The starting design is a 63-residue helical minibinder that lays its second and third helices against its target, a transcriptional regulator.

Target sequence: MRTVRGPDGRRYLLVKRSSDASRVRDPKTGDERHFPNDELETVSGESPLETAARAVPEPVRRILVAVPTERSLGLLVDLADRGPLPVVELLGAYDLCESDLHGLLTEFKIAGLVEETTVYGERGYEVTDTAKEGIERLRANE

Starting binder: NKEKEEKEIEEIYKELDEVAKKYGSKSTYLVKLFDYVVNSLGIDDPEDIKELFEDLVRQLKKQ

In silico complex, binder last:
């Protein structure tokens, strides 16, 4: 797949080149269009992965950057599914020491994925709307 | 045919797993981004998926 420029000056992902026209995908909307081949220009030297990355929704990008492991993703998803949880429950549910858990929750907080809250009078965390949207999109993706 | 294409895609994902093992945590973002992009955009042509994979490898080698 390559980055091409359409007659509107916008970047597209080349899906299928045919003899007279090509099917392209808008990396922002996912919509497919056809352009005559003489209206398309290959964007030389542009990373197609970087072109597609511009279209990744912000909530998903924050998760991809901030969540380095499957275990940490599982923690974030668990918070989203179960609602706000106290820190003592998170420590009991995961094979993490207190300092590692604190570090992970701090990274999530900096990324805007969780916020501190009070759960039954104890310190806890809940996911933000940003994290909920990002998880929802990741699940729909598969 | 679809069965042949699915096998080609499977081989690309096997190579992706080997890259993830080789580069470890340095590759985590790009690997997850690659998988998200391929699936969310419905990219199903093995040649296109391979080109995206080669771009991923090129970016990792620059690091």
């Amino acid at each position: 797949m390559r980055t091409v420029r359409g007659p509107d000056g916008r970047r597209y992902l080349l899906v299928k080149r045919s003899s007279d026209a090509s099917r392209v995908r808008d990396p922002k909307t996912g919509d497919e269009r056809h352009f005559p081949n003489d209206e398309l220009e290959t964007v030389s030297g542009e990373s197609p992965l970087e072109t597609a990355a511009r279209a990744v929704p912000e909530p998903v990008r924050r998760i991809l950057v901030a969540v380095p492991t499957e275990r940490s993703l599982g923690l974030l998803v668990d918070l989203a599914d179960r609602g706000p949880l106290p820190v003592v429950e998170l420590l009991g549910a995961y094979d993490l020491c207190e300092s590692d858990l604190h570090g992970l929750l701090t990274e999530f907080k900096i990324a805007g994925l969780v916020e501190e809250t009070t759960v039954y009078g104890e310190r806890g965390y809940e996911v933000t709307d940003t994290a909920k949207e990002g998880i929802e999109r990741l699940r729909a993706n598969e | 045919n679809k069965e042949k294409e699915e096998k080609e895609i499977e081989e690309i994902y096997k190579e992706l797993d080997e890259v993830a093992k080789k580069y470890g945590s340095k590759s985590t973002y790009l690997v997850k981004l690659f998988d998200y992009v391929v699936n969310s955009l419905g990219i199903d042509d093995p040649e296109d998926i391979k080109e995206l994979f080669e771009d991923l490898v090129r970016q990792l080698k620059k690091q």

On binder helix 2, Tyr29, Leu33 and Tyr36 cover a nonpolar surface that includes target Leu49, Ala53, Val56, Val60, Leu64 and Val65. On helix 3, Leu52 and Asp55 meet target Pro48 and Leu49, while Asp48 and Glu51 reach target Met1. All structures and outcomes here are computed predictions, and none has been measured.

## Variant 1: Positions 4, 20, 48 and 56

The binder mutations are Lys4 to Glu, Ala20 to Arg, Asp48 to Asn and Leu56 to Ala. Lys4 and Ala20 make no lasting target contact, Asp48 rests on target Met1, and Leu56 grazes target Leu49.

The variant is predicted to bind more tightly and becomes the baseline, the design on which further mutations are made and judged. Arg20 forms a salt bridge with target Glu70, and Asn48 adds a hydrogen bond to the backbone of target Val15. Either may help, but neither is tested alone.

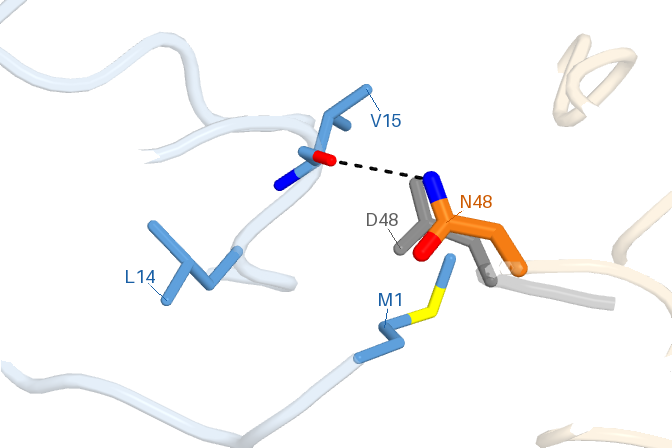
Asp48 to Asn near target Met1, Leu14 and Val15, with the old side chain gray, the new one orange and the target blue. Each close-up shows one of several predicted models, with close polar atoms joined by dashes; some don't hold up in repeat predictions, and the text doesn't count them.

## Variant 2: Position 29

Binder Tyr29 to Phe removes the hydroxyl from a ring that, in this baseline, only brushes target Ala53 and Leu64. The mutation is predicted to be strongly deleterious and is dropped. Phe29 lies against target Val65, while binder Ile43 loses target Arg25 and binder Leu52 loses target Met1. These distant losses suggest a shift in how the binder sits.

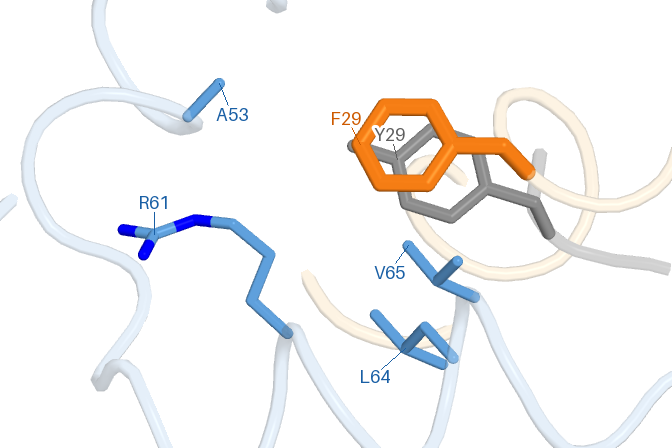
Tyr29 to Phe beside target Ala53, Arg61, Leu64 and Val65.

## Variant 3: Positions 16, 25, 29 and 38

Leu16 to Ala, Ser25 to Pro and Val38 to Ile accompany Tyr29 to Phe. Of these binder residues, only Tyr29 touches the target, and lightly. Predicted binding is much weaker, so the baseline stands. Phe29 meets target Leu64 and Val65, but binder Ile43 again leaves target Arg25, and binder Gln59 loses its hydrogen bond to target Ser47. The mutations' separate costs are unknown.

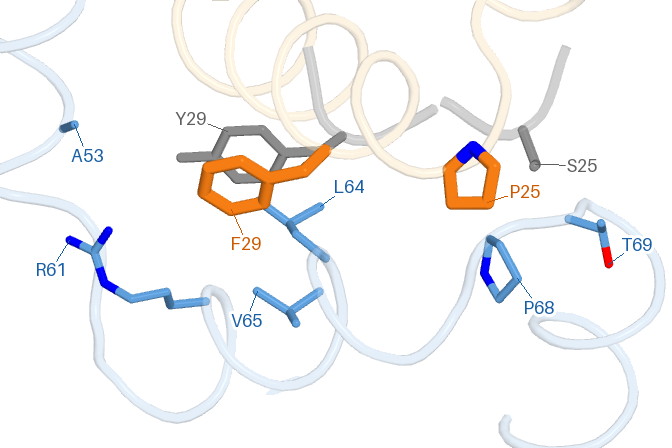
Tyr29 to Phe and Ser25 to Pro, with target Leu64, Val65, Pro68 and Thr69.

## Variant 4: Position 52

Leu52 to Ile reshapes a binder side chain seated on target Met1 and Leu49. The variant is predicted to bind far more weakly and is discarded. No reliable arrangement of the complex emerges. Since both residues are hydrophobic, the likely trouble is isoleucine's branch next to the helix backbone.

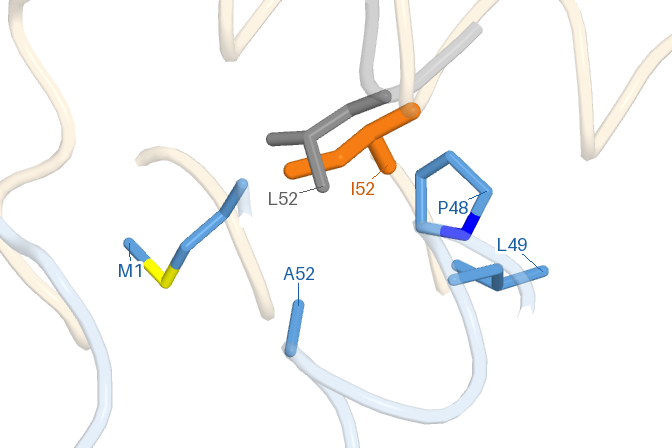
Leu52 to Ile among target Met1, Pro48, Leu49 and Ala52.

## Variant 5: Position 51

Binder Glu51 to Phe replaces a side chain that hydrogen-bonds to the backbone of target Met1. This is predicted to be deleterious, and Glu51 stays. The ring touches target Met1, Arg2 and Pro48, while binder Leu52 loses target Leu49. The added surface apparently fails to repay that loss and the missing hydrogen bond.

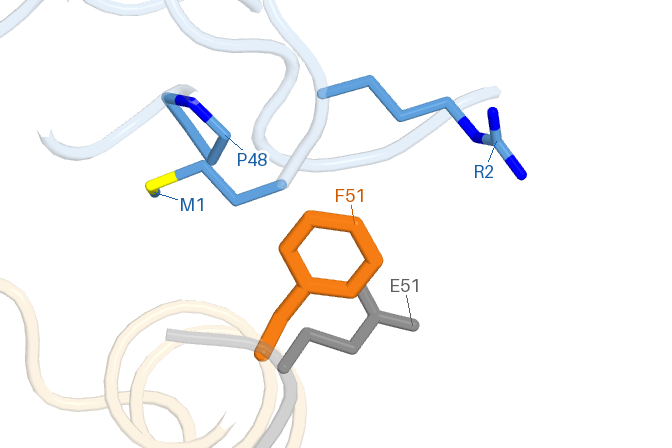
Glu51 to Phe beside target Met1, Arg2 and Pro48.

## Variant 6: Position 52

Leu52 to Met puts a longer, flexible chain at the binder's contact with target Met1 and Leu49. Much weaker binding is predicted, and leucine is retained. Met52 touches target Met1 and Pro48 but not Leu49, and binder Gly42 and Ile43 part from target Arg25. Together with the isoleucine result, this suggests that the site needs leucine's particular shape.

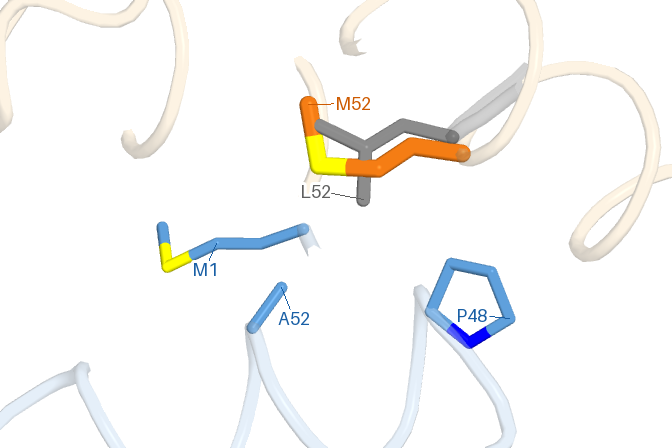
Leu52 to Met near target Met1, Pro48 and Ala52, with the old binder superimposed on the new pose.

## Variant 7: Position 32

Binder Lys32 to Asn shortens a residue that leans on target Leu64 and hydrogen-bonds to the backbone of target Val67. The mutation is predicted to be beneficial and joins the baseline. Asn32 keeps these contacts and also bonds to the backbone of target Leu64. A compact amide probably fits these backbone groups with less loss of freedom than a long lysine.

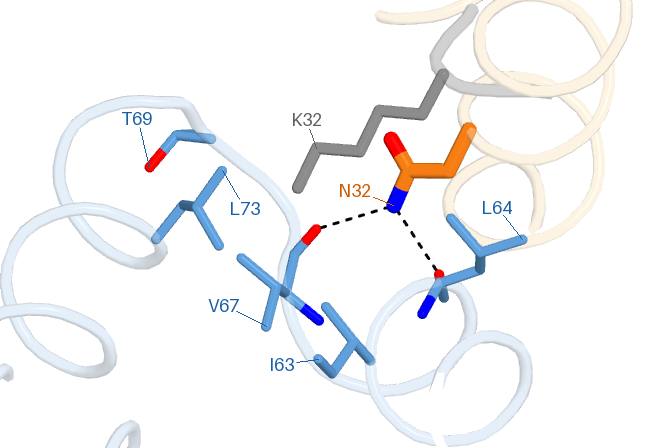
Lys32 to Asn with target Ile63, Leu64, Val67 and Thr69.

## Variant 8: Position 55

The mutation is binder Asp55 to Pro. The aspartate lies along target Ser47, Pro48 and Leu49, hydrogen-bonding to the serine and the leucine's backbone. Predicted binding falls sharply, and the baseline is unchanged. The binder cannot be placed with confidence. A carboxylate suits the exposed backbone NH groups where a target helix begins; proline cannot fill that role and may also distort binder helix 3.

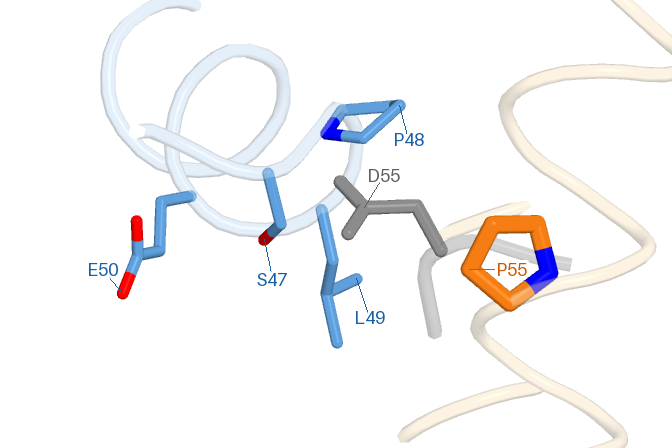
Asp55 to Pro opposite target Ser47, Pro48, Leu49 and Glu50.

## Variant 9: Positions 33 and 52

Leu33 to Met is paired with Leu52 to Phe. Both binder leucines touch target Leu49; the first also meets target Ala53, the second target Met1 and Pro48. The pair is predicted to be strongly deleterious and is set aside. The complex is poorly defined, perhaps because longer or bulkier side chains crowd their shared partner.

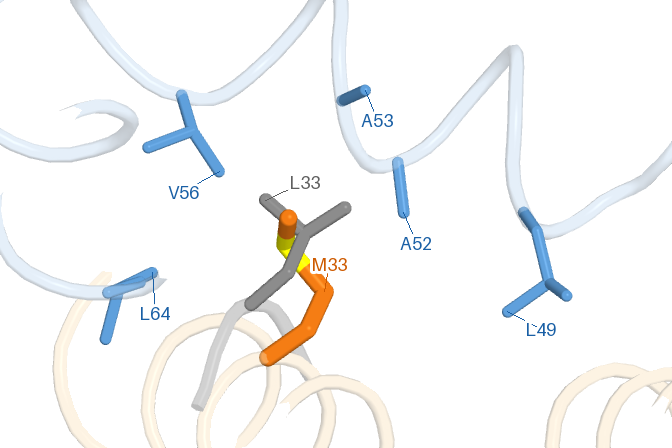
Leu33 to Met among target Leu49, Ala52, Ala53 and Leu64.

## Variant 10: Positions 29 and 37

Binder Tyr29 to Phe comes with Val37 to Glu. The tyrosine now rests on target Leu64 and Val65, the valine on target Leu49 and Ala52. This variant is predicted to bind much more weakly and is not kept. It has no dependable bound position. A charge against nonpolar residues is a plausible cost, although Phe29 may contribute.

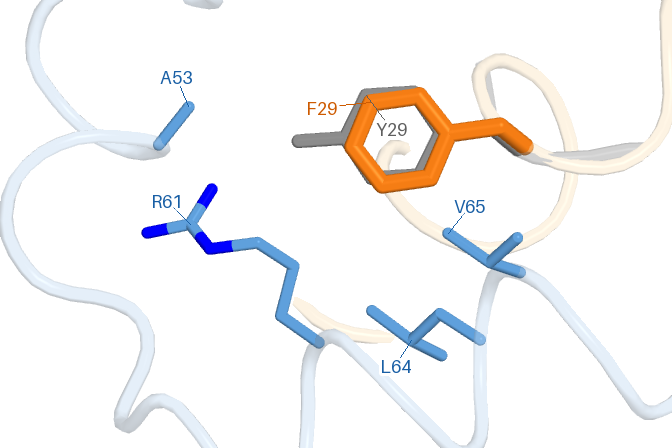
Tyr29 to Phe near target Ala53, Arg61, Leu64 and Val65.

## Variant 11: Positions 28 and 33

Thr28 to Met alters the binder's contact with target Pro68, and Leu33 to Arg its contact with target Leu49 and Ala53. A large loss of binding is predicted, leaving the baseline in place. The binder's placement becomes uncertain. Burying arginine's charge is the likelier cause, though it is not isolated.

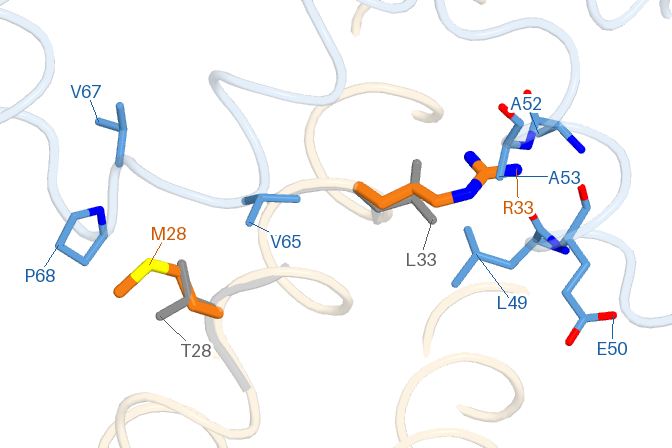
Leu33 to Arg and Thr28 to Met, overlaid on the earlier pose, with target Leu49, Ala53 and Pro68.

## Variant 12: Positions 29 and 51

Binder Tyr29 to Phe is combined with Glu51 to Asp. The tyrosine contacts target Leu64 and Val65, and the glutamate bonds to the backbone of target Met1.

Tighter binding is predicted, and both mutations enter the baseline. Phe29 adds target Ala53 to the ring's contacts, Asp51 preserves the hydrogen bond, and binder Ile43 touches target Arg25. Because Phe29 alone is predicted to be strongly deleterious in variant 2, its effect seems to depend on context, possibly Asn32 or Asp51. The gain cannot be assigned to either new mutation.

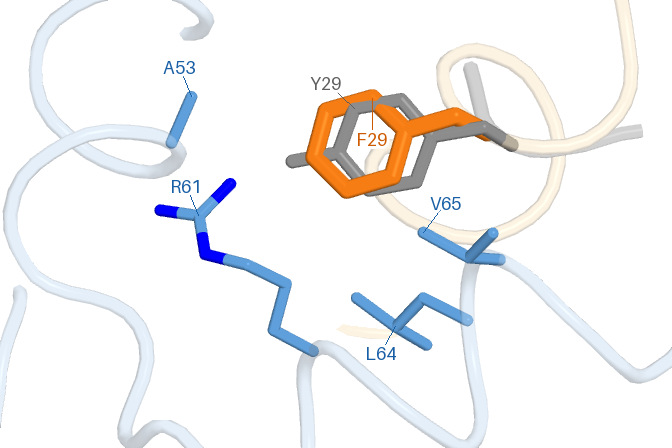
Tyr29 to Phe with target Ala53, Arg61, Leu64 and Val65.

## Variant 13: Positions 20 and 32

The binder receives Arg20 to Trp and Asn32 to Ile. Arg20 no longer has a persistent target partner, whereas Asn32 bonds to the backbone of target Leu64 and Val67. The combination is predicted to be highly deleterious and is rejected. No convincing complex forms, plausibly because isoleucine's side chain cannot supply those hydrogen bonds, though Trp20 may also matter.

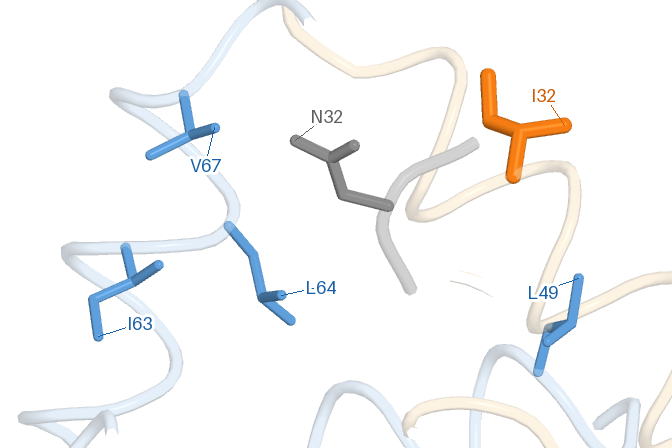
Asn32 to Ile, overlaid on the earlier pose, near target Ile63, Leu64 and Val67.

## Variant 14: Positions 33 and 36

Binder Leu33 to Val accompanies Tyr36 to Met. The leucine spans target Leu49, Ala52, Ala53 and Leu64; the tyrosine covers target Val56, Val60, Leu64 and Leu138. Binding is predicted to be far weaker, so neither mutation is adopted. The interface is unresolved, and the smaller side chains may leave its hydrophobic center underfilled.

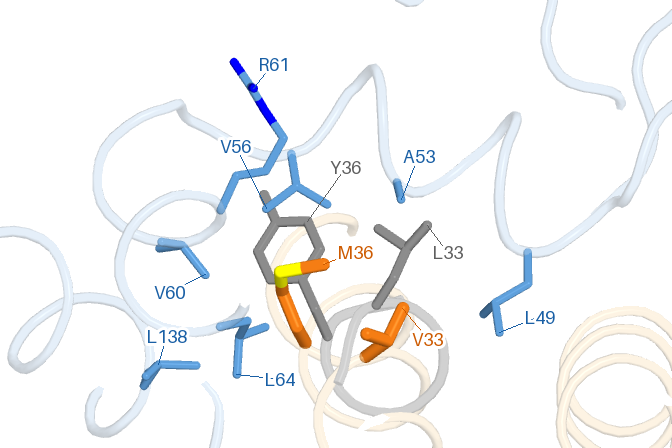
Tyr36 to Met and Leu33 to Val, with target Leu49, Ala53, Val56, Val60, Leu64 and Leu138.

## Variant 15: Positions 37 and 41

The binder mutations are Val37 to Ser and Leu41 to Glu. Val37 skims target Leu13, Leu49 and Ala52. Leu41 touches target Pro27 and Gly30, and its backbone bonds to target Arg25. Predicted to bind much more weakly, the variant is dropped. Its orientation on the target is unclear; polar replacements probably remove useful nonpolar cover at this edge.

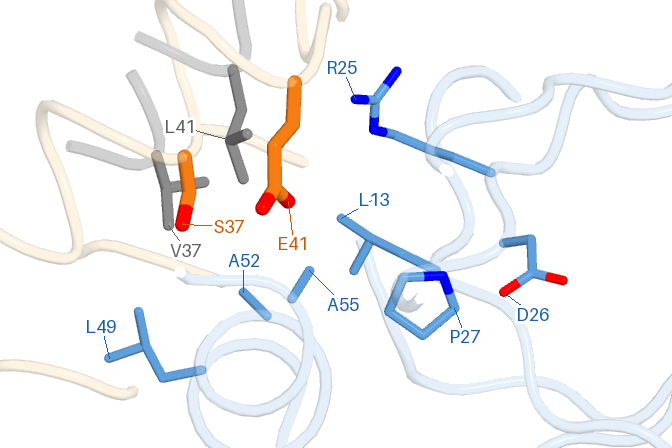
Leu41 to Glu and Val37 to Ser near target Leu13, Arg25, Pro27, Leu49 and Ala52.

## Variant 16: Position 13

Tyr13 to Phe changes a residue on binder helix 1 with no sustained target contact. The mutation is predicted to be neutral, and the baseline keeps tyrosine. Phe13 also stays clear of the target, which probably explains why the hydroxyl matters little.

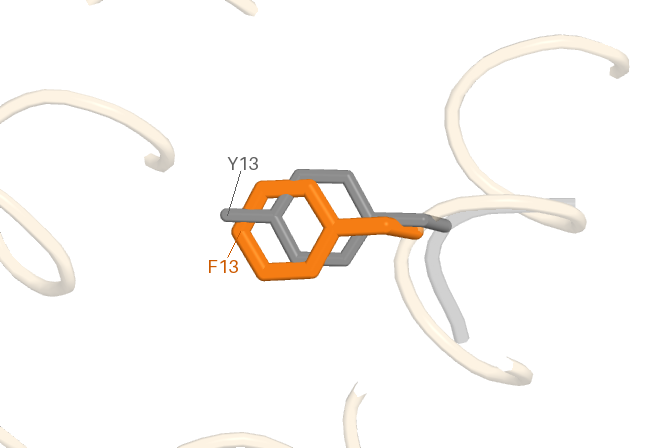
Tyr13 to Phe, with no target residue near enough to draw.

## Variant 17: Position 36

Binder Tyr36 to Ser removes the ring lying across target Val56, Val60, Leu64 and Leu138. The change is predicted to be severely deleterious and is not carried forward. The binder has no well-defined seat, presumably because small, polar serine cannot cover this broad hydrophobic patch.

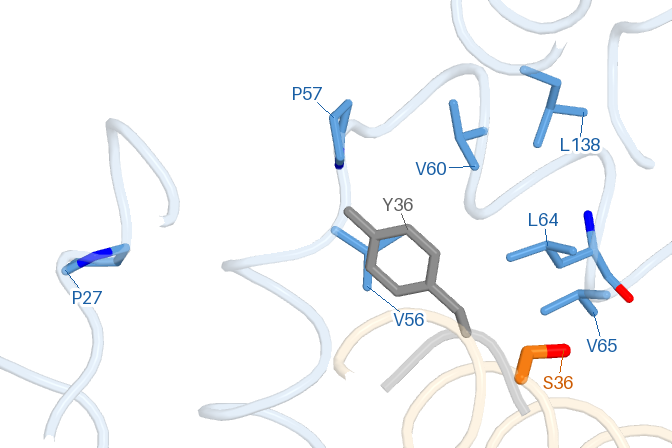
Tyr36 to Ser facing target Val56, Val60, Leu64 and Leu138.

## Variant 18: Positions 27, 36, 39 and 40

Binder helix 2 receives Ser27 to Ala, Tyr36 to Phe, Asn39 to Asp and Ser40 to Glu. Ser27 has no regular target partner, Tyr36 covers its hydrophobic patch, Asn39 grazes target Asn141, and Ser40 touches target Leu138 and bonds to its backbone.

The variant is predicted to bind far more weakly, and the baseline holds. Phe36 keeps the ring's contacts, but Asp39 disengages, Glu40 trades target Leu138 for a hydrogen bond to target Asn141, and binder Phe29 loses target Ala53. The lost serine bond or the added negative charge could be responsible; the contacts do not settle the cause.

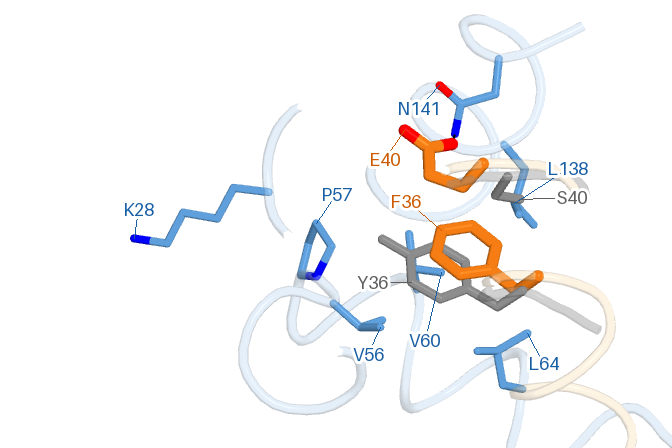
Tyr36 to Phe and Ser40 to Glu, with target Val56, Val60, Leu64, Leu138 and Asn141.

## The resulting design

Variant 12 is the best design, with a confidently modelled interface and much tighter predicted binding than the start. It carries Lys4 to Glu, Ala20 to Arg, Tyr29 to Phe, Lys32 to Asn, Asp48 to Asn, Glu51 to Asp and Leu56 to Ala.

Final binder: NKEEEEKEIEEIYKELDEVRKKYGSKSTFLVNLFDYVVNSLGIDDPENIKDLFEDAVRQLKKQ

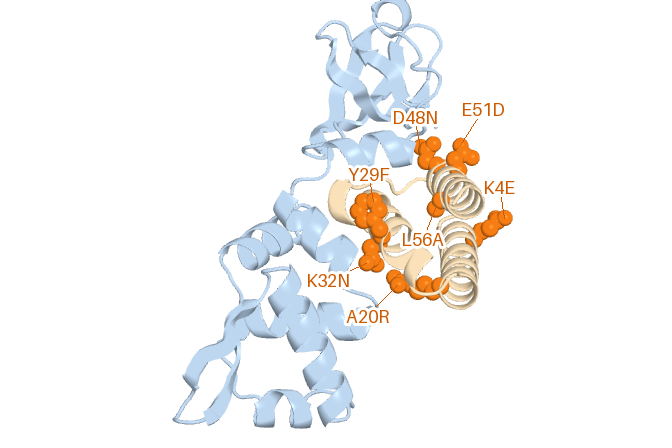
The final complex, with the target pale blue, the binder pale orange and side chains that differ from the start as orange spheres.

For this target, the predictions favor a closely fitted hydrophobic center: binder leucines at 33 and 52 around target Leu49, an aromatic ring at 36, and probably nonpolar residues at 37 and 41. Phenylalanine at 29 is favored only alongside Asn32 and Asp51.

Around that center, they favor short polar side chains that bond to the target's backbone: Asn32 to target Leu64 and Val67, Ser40 to target Leu138, Asn48 to target Val15, Asp51 to target Met1, and Asp55 to target Leu49. Single mutations support this most directly at 32, 51 and 55. The predictions argue against reshaping binder Leu52, shrinking Tyr36 or replacing these hydrogen-bonding groups with nonpolar ones and, from combined mutations only, against charges at 33, 37 and 41.